# Designing a minibinder against UPF0301 protein D6761_12000

The target was UPF0301 protein D6761_12000.

Target sequence: MTDEPQTTSLAPGFLVSVPQLQDPNFDHAVVFLIAHGEEGAFGLTVNRRADVDLEDVLDELELPAADHANGEVLLGGPVEPGRGFLLHGGDTPLPGAETVGDGIHLSGEPETLRLAVAGATPFRLCLGYAGWGPGQLEAEFTQGAWLTAPAAPRYLFELPVNQVWERVLRDIGIDPATIRLSDDGPAN

Starting binder sequence: MAPIRLSPRQLIRVYERMALDYLEAVAASGGEPDIDEFDRYFPSGEMSREEKLELLARYAEAQQ

Backbone model:
């Protein structure tokens, strides 16, 4: 019986947190949602900087440290924070990467990181991830904890991380000021 | 074939950032840091509960 034409998948796309979400991992967060289905959801926070030098990561992985500032290390989420997930730009995925959005490619492989650094391809190394169990994201969405927005490489690779949350909201026609003032009493 | 993984030293830096973010959120709400709450929000097996407690205490003092 297929009487419901609406899809339930929100991936691929951005989830944009609002103040009702009382999780410190996601305060003013933009999450690139990569997978969403009956088994749960998987995404990477893309606007939180990690205090980990990329050069140190490359050195520990025994990868060449070219002089590249086209990449940055981010906190991708609270789950497995020692595990790295590479997001990179460009038209086509590097070896070891999979396209997960228009102009956005994902890899967990050190060789892909090496190639991104060597080729000056814009990239972000996300440490850890955000995960949702079955039905969890849907419940949070029904409670008004998240807004959705189209993902695009410019937000990932071209903006300072501290501007991403506001810019995404404005681009979907929402004034960030109407959302931020919800920390005292029932403001939803 | 090994995935991208941080060294133990680098992982400590990640936990330091997570602890600072948690403490800032707690301070903004007027609450007190709570190790069980921190452990639930940041459920990594790489750092013990005792190590997390020590980390929170270190950075709570720094916030004055």
């Amino acid at each position: 019986m297929t009487d419901e034409p609406q899809t339930t998948s929100l991936a691929p796309g951005f989830l944009v947190s609002v103040p009702q979400l009382q999780d410190p991992n996601f305060d003013h967060a933009v999450v690139f949602l990569i997978a969403h289905g009956e088994e749960g959801a998987f995404g990477l926070t893309v606007n939180r900087r990690a205090d980990v030098d990329l050069e140190d990561v490359l050195d520990e992985l025994e990868l060449p440290a070219a002089d590249h500032a086209n990449g940055e290390v981010l906190l991708g989420g609270p789950v497995e924070p020692g595990r790295g997930f590479l997001l990179h730009g460009g038209d086509t995925p590097l070896p070891g990467a999979e396209t997960v959005g228009d102009g956005i490619h994902l890899s967990g492989e050190p060789e892909t990181l090496r190639l991104a650094v060597a080729g000056a391809t814009p990239f972000r190394l996300c440490l850890g991830y955000a995960g949702w169990g079955p039905g969890q994201l849907e419940a949070e969405f029904t409670q008004g904890a998240w807004l959705t927005a189209p993902a695009a490489p410019r937000y990932l690779f071209e903006l300072p991380v501290n501007q991403v949350w506001e810019r995404v909201l404005r681009d979907i026609g929402i004034d960030p000021a109407t959302i931020r003032l919800s920390d005292d009493g029932p403001a939803n | 074939m090994a995935p991208i993984r941080l060294s133990p030293r680098q992982l400590i830096r990640v936990y330091e950032r997570m602890a600072l973010d948690y403490l800032e959120a707690v301070a903004a709400s007027g609450g007190e840091p709570d190790i069980d709450e921190f452990d639930r929000y940041f459920p990594s097996g790489e750092m013990s509960r005792e190590e997390k407690l020590e980390l929170l205490a270190r950075y709570a003092e720094a916030q004055q």

Every structure and binding outcome described here was predicted by computation rather than measured.

## Mutant 1: Y41F

Y41F, in the binder's second helix, left computed binding essentially unchanged. Neither the starting design nor the mutant could be placed reliably on the target, so the comparison said little about the tyrosine hydroxyl. The starting design was kept.

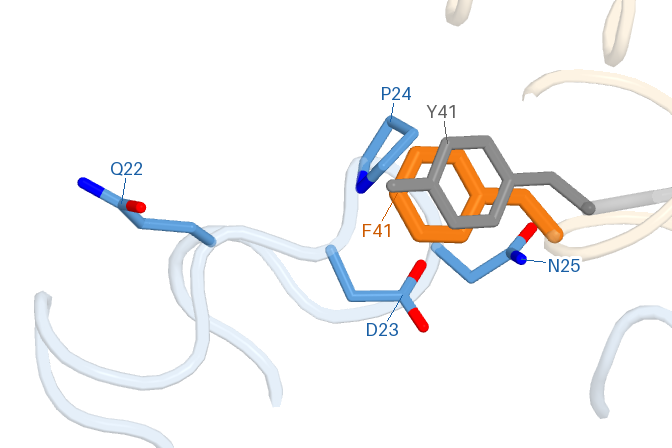
Y41F near target Q22, D23, P24 and N25, with the old side chain in gray, the new one in orange and target residues in blue. Only one of the repeated predictions is pictured each time, with dashes for its possible hydrogen bonds; the text goes by what most predictions agree on, which may be fewer bonds.

## Mutant 2: A25F

With A25F, in the binder's first helix, computed binding went up. The binder now took a defined position, with F25 lying against target Q22, D23, P24 and D27. An aromatic ring can cover a proline and its neighbors as a methyl group cannot, and this probably supplied an anchor. The mutant became the best design so far.

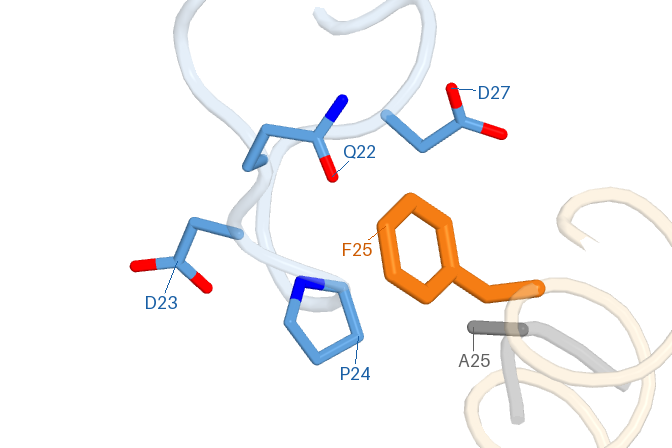
A25F with target Q22, D23, P24 and D27.

## Mutant 3: R5Y and L6D

Together, R5Y and L6D in the binder's N-terminal loop sent computed binding sharply down. R5 had sat near the like charge of target R83, while L6 had made a backbone-to-backbone hydrogen bond with target G82 and rested against G82 and L127. The mutant had no reliable placement at all. Forcing a carboxylate into the leucine's nonpolar site was a plausible cause, although the substitutions were not tested separately. Both were dropped.

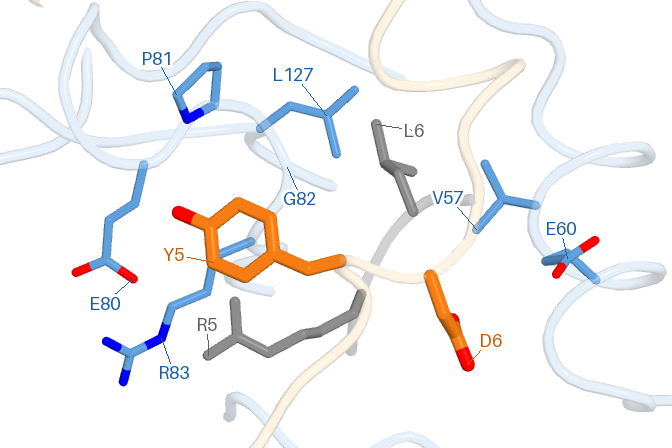
R5Y and L6D, with the mutant laid onto the earlier design's pose, near target V57, E60, E80, P81, G82, R83 and L127.

## Mutant 4: L11R

Computed binding went down with L11R, in the first helix. The leucine had leaned on target P81, whereas the arginine lay against G82. Binder R13 gained a salt bridge to target D56, but this apparently did not make up for losing a nonpolar partner for the proline ring. L11 stayed.

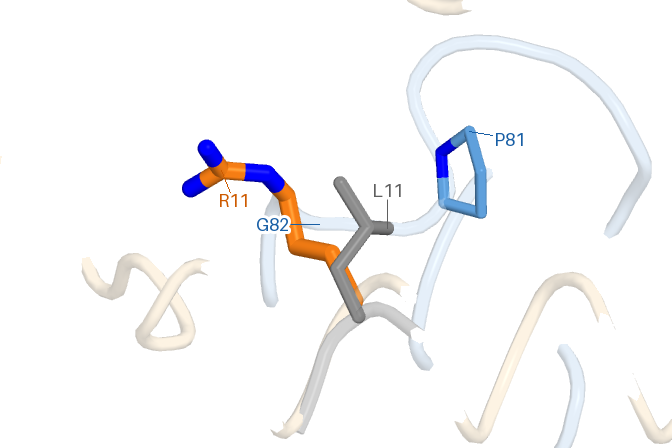
L11R with target P81 and G82.

## Mutant 5: P3L and V14I

The pairing of P3L in the N-terminal loop with V14I in the first helix lowered computed binding. Position 3 only grazed target G108 and P110, as proline or leucine. V14 had made light contact with target V52, L75, P81 and L127, and I14 fitted more closely against all but P81. Binder A2 also reached target P110, while F25 lost target D27. These mostly closer contacts did not explain the decline, and neither substitution was kept.

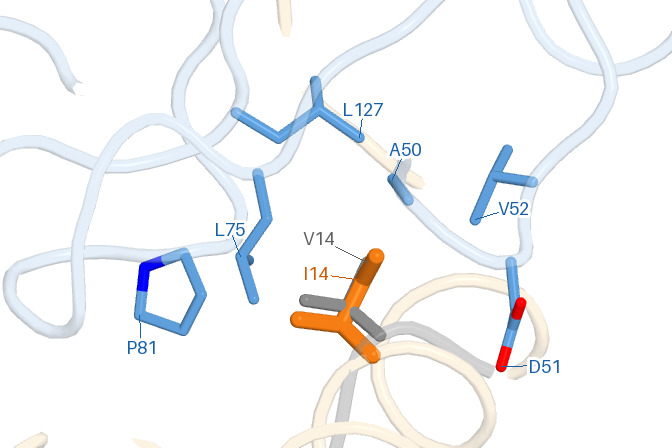
V14I with target A50, D51, V52, L75, P81 and L127.

## Mutant 6: F42S

F42S, in the loop after the binder's second helix, raised computed binding. The phenylalanine had rested on target N25, and the serine made no lasting contact. Its neighbors gained, however: binder P43 settled against target P78, and S44 hydrogen-bonded to the backbone of target E80. Farther away, binder Q10 met target V52. Removing the bulky ring may have let the loop seat itself better. This became the best design so far.

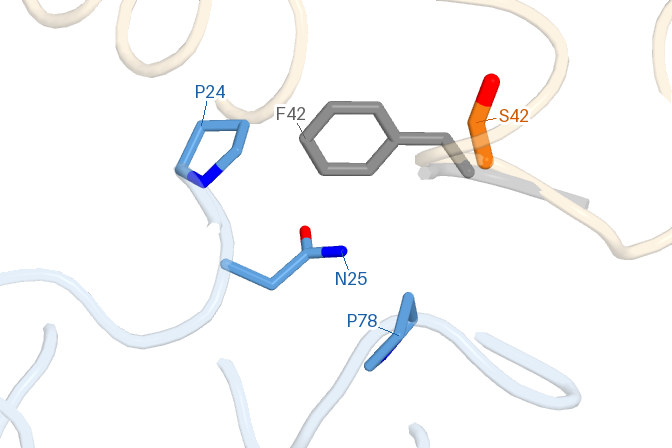
F42S with target P24, N25 and P78.

## Mutant 7: R17N

R17N, in the first helix, brought computed binding down. The arginine had lain along target D51 and formed a salt bridge with it. The shorter, neutral asparagine touched target A50, D51 and L75 and hydrogen-bonded to the D51 backbone, but could not pair charges. Although binder P43 gained target P81, M18 left target L75 and P78, and S44 lost its bond to target E80. Both charge and reach seemed to matter, and R17 was retained.

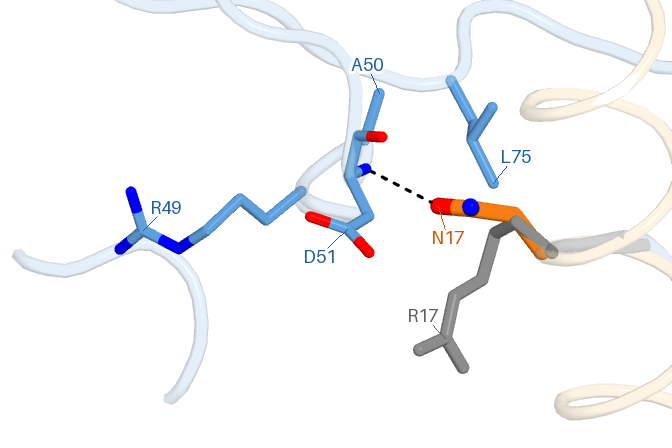
R17N with target R49, A50, D51 and L75.

## Mutant 8: P43W

Computed binding fell steeply with P43W, in the loop after the second helix. The proline had sat against target P78, whereas the tryptophan lay on V79. Binder S44 lost its hydrogen bond to target E80, and F25 lost target D23. New contacts from binder R5 to target E80 and R83, and from M18 to target P81, did not compensate. The large indole probably disturbed a loop that proline had held in shape, so P43 stayed.

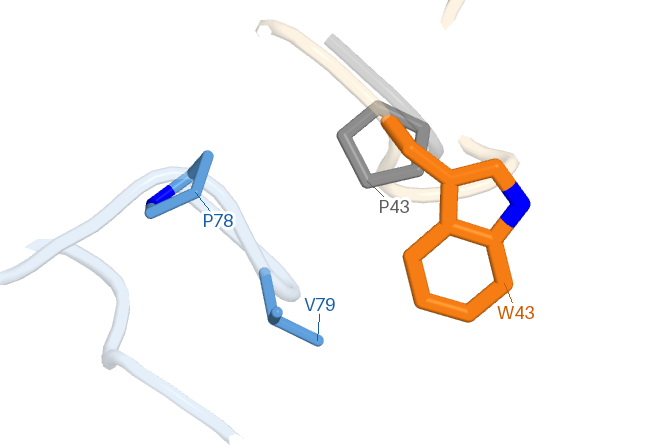
P43W with target P78 and V79.

## Mutant 9: Y15S

Y15S, in the first helix, caused a large drop in computed binding. The tyrosine had lain against target P81, and with serine the binder no longer found a dependable position. Aromatic rings pair well with proline, and a small polar side chain presumably could not replace that surface. Y15 was kept.

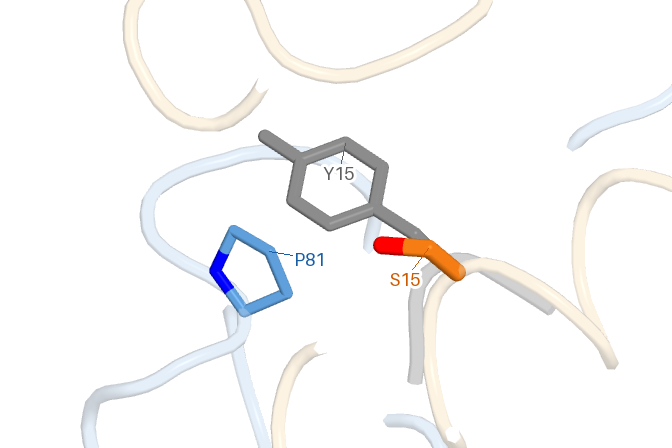
Y15S with target P81.

## Mutant 10: M1L and F25T

When M1L at the N-terminus was combined with F25T in the first helix, computed binding went down. L1 reached target E109, where methionine had held no contact, and binder R5 formed a salt bridge with target E80. T25, however, kept only target P24, giving up Q22, D23 and D27. Loss of the ring was the likelier cause, given the earlier gain from A25F, but the pair did not isolate it. Neither was carried forward.

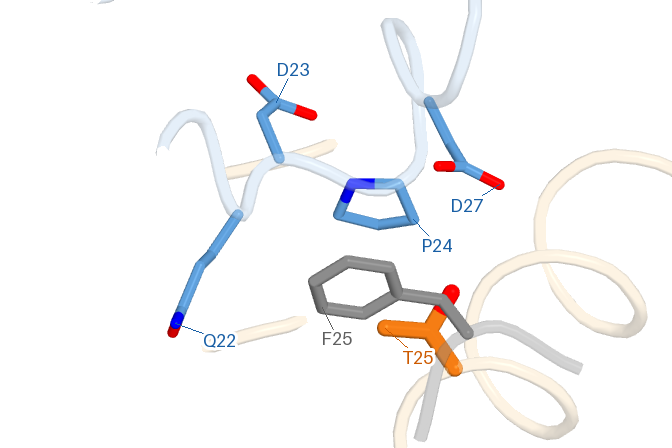
F25T with target Q22, D23, P24 and D27.

## Mutant 11: M1P

Computed binding went up with M1P. The methionine had no stable partner, while the proline rested against target E109. Leucine had reached the same residue in the previous mutant, so the contact was not unique to proline, though its rigid ring may also have steadied the terminus. This became the best design so far.

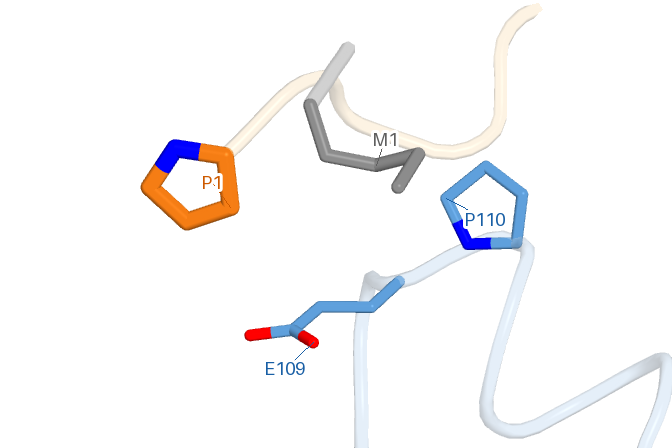
M1P with target E109 and P110.

## Mutant 12: M18Q

M18Q, in the first helix, drove computed binding far down. Methionine had fitted against target L75 and P78, but glutamine only brushed G77, P78 and P81. Binder S44 picked up a contact with target P81. The two side chains are similar in length, which suggested that the amide's polarity was what suited this nonpolar patch poorly. M18 stayed.

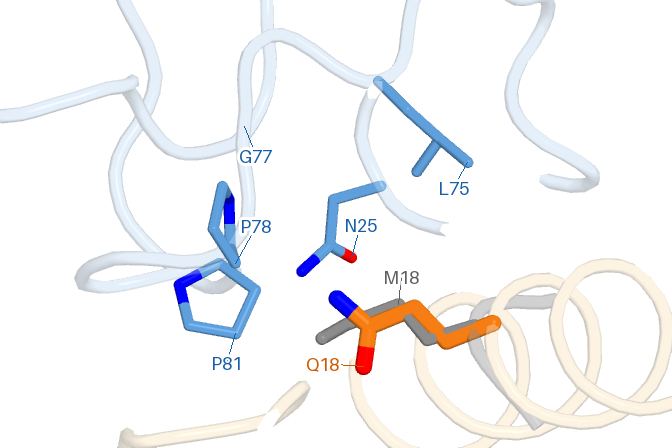
M18Q with target N25, L75, G77, P78 and P81.

## Mutant 13: R9Y

With R9Y, early in the first helix, computed binding dropped sharply. Neither side chain held a contact with the target. Elsewhere, binder M18 lost target P78 and S44 lost its hydrogen bond to target E80, while P43 gained target P81. The effect appeared indirect, and the contacts did not account for its size. R9 was retained.

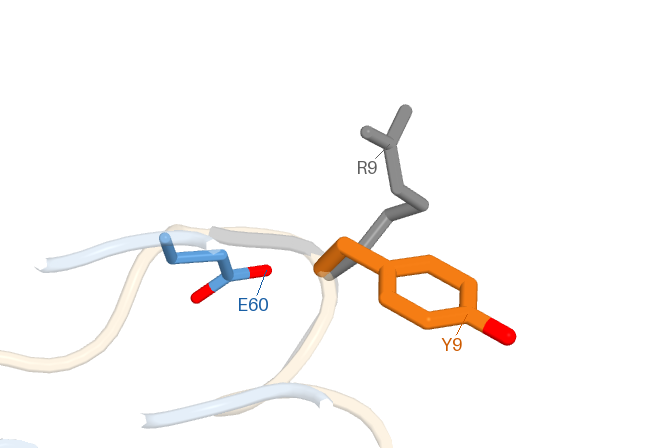
R9Y with target E60.

## Mutant 14: Q10L and S29R

Q10L and S29R, both in the first helix, together increased computed binding. Q10 had hydrogen-bonded to the backbone of target D56, whereas L10 nestled among target V52, D56, V57 and E60. Nearby, binder L6 gained target V57, and S7 hydrogen-bonded to target E60 through both backbone and side chain, although the more distant F25 lost target D27. Position 29 had no persistent contact before or after. Leucine against the two valines was the more natural explanation, but it was not tested alone. Both substitutions entered the best design so far.

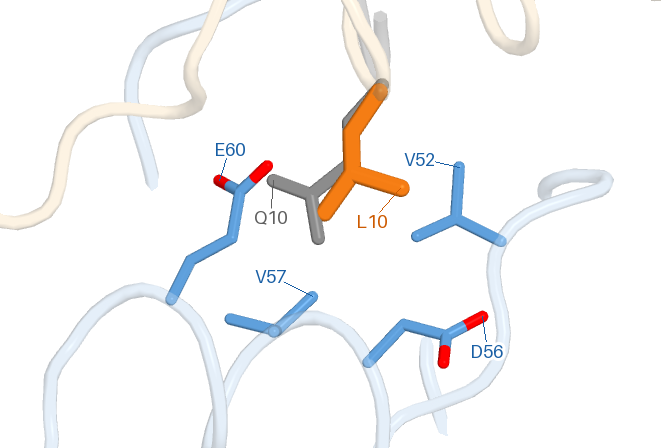
Q10L with target V52, D56, V57 and E60.

## Mutant 15: S7G and D21I

Computed binding rose with S7G in the N-terminal loop and D21I in the first helix. Glycine gave up the serine's side-chain contacts with target E60 but preserved the backbone hydrogen bond. At position 21, a salt bridge to target R48 gave way to isoleucine lying against target P24 and R48. Binder R17 also gained a hydrogen bond to the backbone of target R49 and a contact with A50. Nonpolar burial may have been worth more than the ion pair, though the glycine could have contributed too. The double mutant became the best design so far.

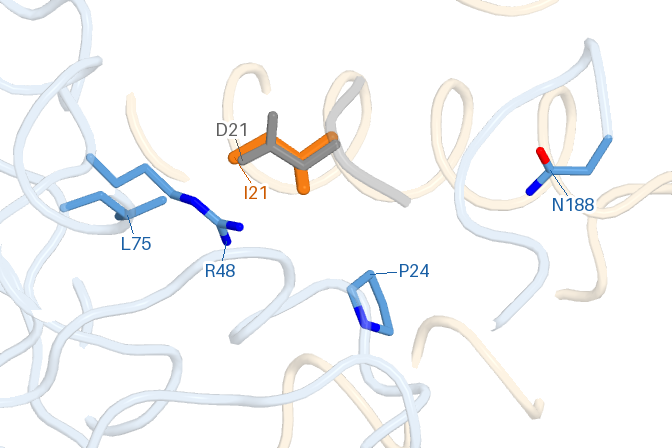
D21I with target P24, R48, L75 and N188.

## Mutant 16: M18Q

In this newer background, M18Q lowered computed binding. Methionine now lay against target L75, P78 and P81, while glutamine only skimmed G77, P78 and P81. Binder S44 again gained target P81. The repeat strengthened the inference that this site favored a nonpolar side chain, and M18 was kept.

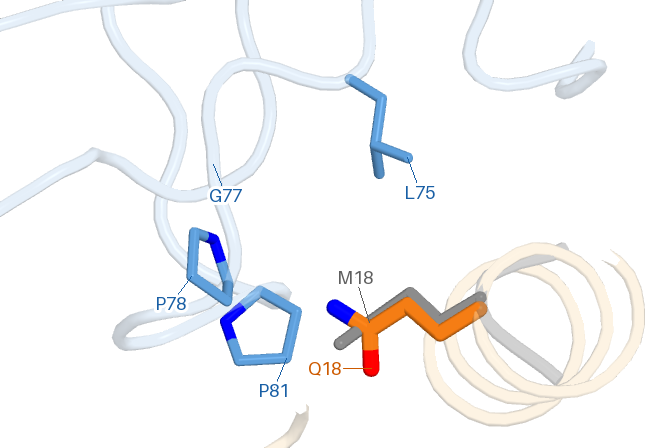
M18Q with target L75, G77, P78 and P81.

## Mutant 17: M18Q and L23V

Computed binding went down when M18Q was paired with L23V, also in the first helix. Q18 made only glancing contact with target L75, G77, P78 and P81, and binder position 23 stayed clear of the target with either residue. Binder F25 regained target D23 and D27, while S44 gained target P81 but lost its bond to E80. M18Q alone had been enough to cause a decline, and valine did not rescue it. Both were discarded.

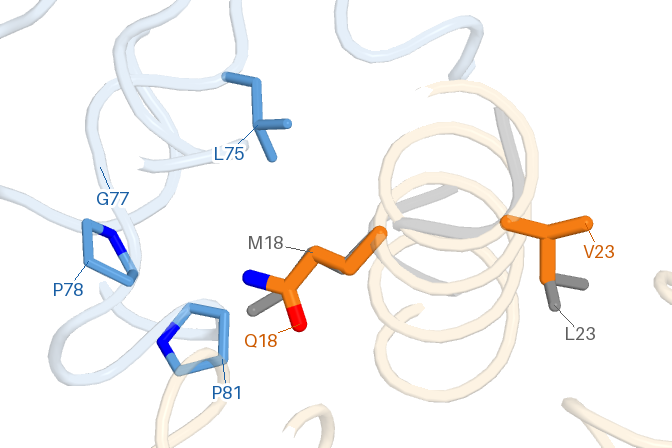
M18Q and L23V with target L75, G77, P78 and P81.

## Mutant 18: A2P

A2P, in the N-terminal loop, left computed binding about level. Alanine and proline alike only grazed target G108, E109 and P110, so the side chain probably had little to contribute. A2 was retained.

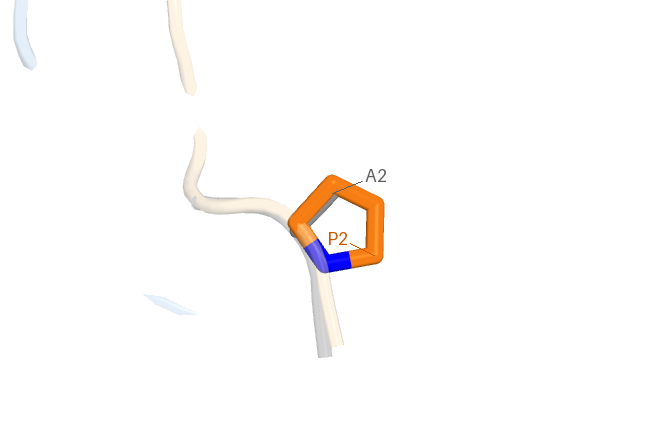
A2P, with no target residue close enough to be drawn.

## The final design and what the target wants

Mutant 15 was the best design overall, carrying M1P, S7G, Q10L, D21I, A25F, S29R and F42S. Its computed binding was far above that of the starting design, and its interface was predicted with confidence.

Final binder sequence: PAPIRLGPRLLIRVYERMALIYLEFVAARGGEPDIDEFDRYSPSGEMSREEKLELLARYAEAQQ

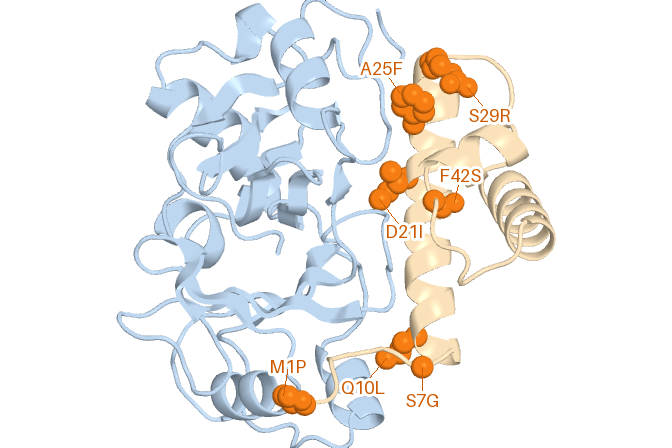
The final complex, with the target in pale blue, the binder in pale orange and side chains that differ from the start as orange spheres.

The predictions favored a first helix presenting a mostly nonpolar face. That meant an aromatic residue at binder position 25 over target Q22 and P24, methionine at 18 against target L75, P78 and P81, and L11, V14 and Y15 gathered around target P81. Leucine at 10, beside target V57, and isoleucine at 21, against target P24 and R48, fitted the pattern, though each arrived with a second substitution. The charge best supported at the interface was binder R17, paired with target D51.

The binder's loops extended this surface in the final model. At the N-terminus, I4 and L6 made backbone hydrogen bonds to target G84, G108 and G82, with their aliphatic side chains against target L113, L125, V57 and L127. Binder P1 met target E109, R5 paired with target E80, and the G7 backbone bonded to target E60. On the other side, binder Y41 engaged target Q22 through N25, and the predictions preferred serine to phenylalanine at 42, with P43 on target P78 and S44 bonded to the E80 backbone.

The predictions disfavored polar or charged replacements at binder positions 11, 15 and 18, and probably at 6 and 25, along with a short neutral residue at 17 and large rings at 42 and 43. They also disfavored tyrosine in place of R9, even though that position held no steady contact with the target.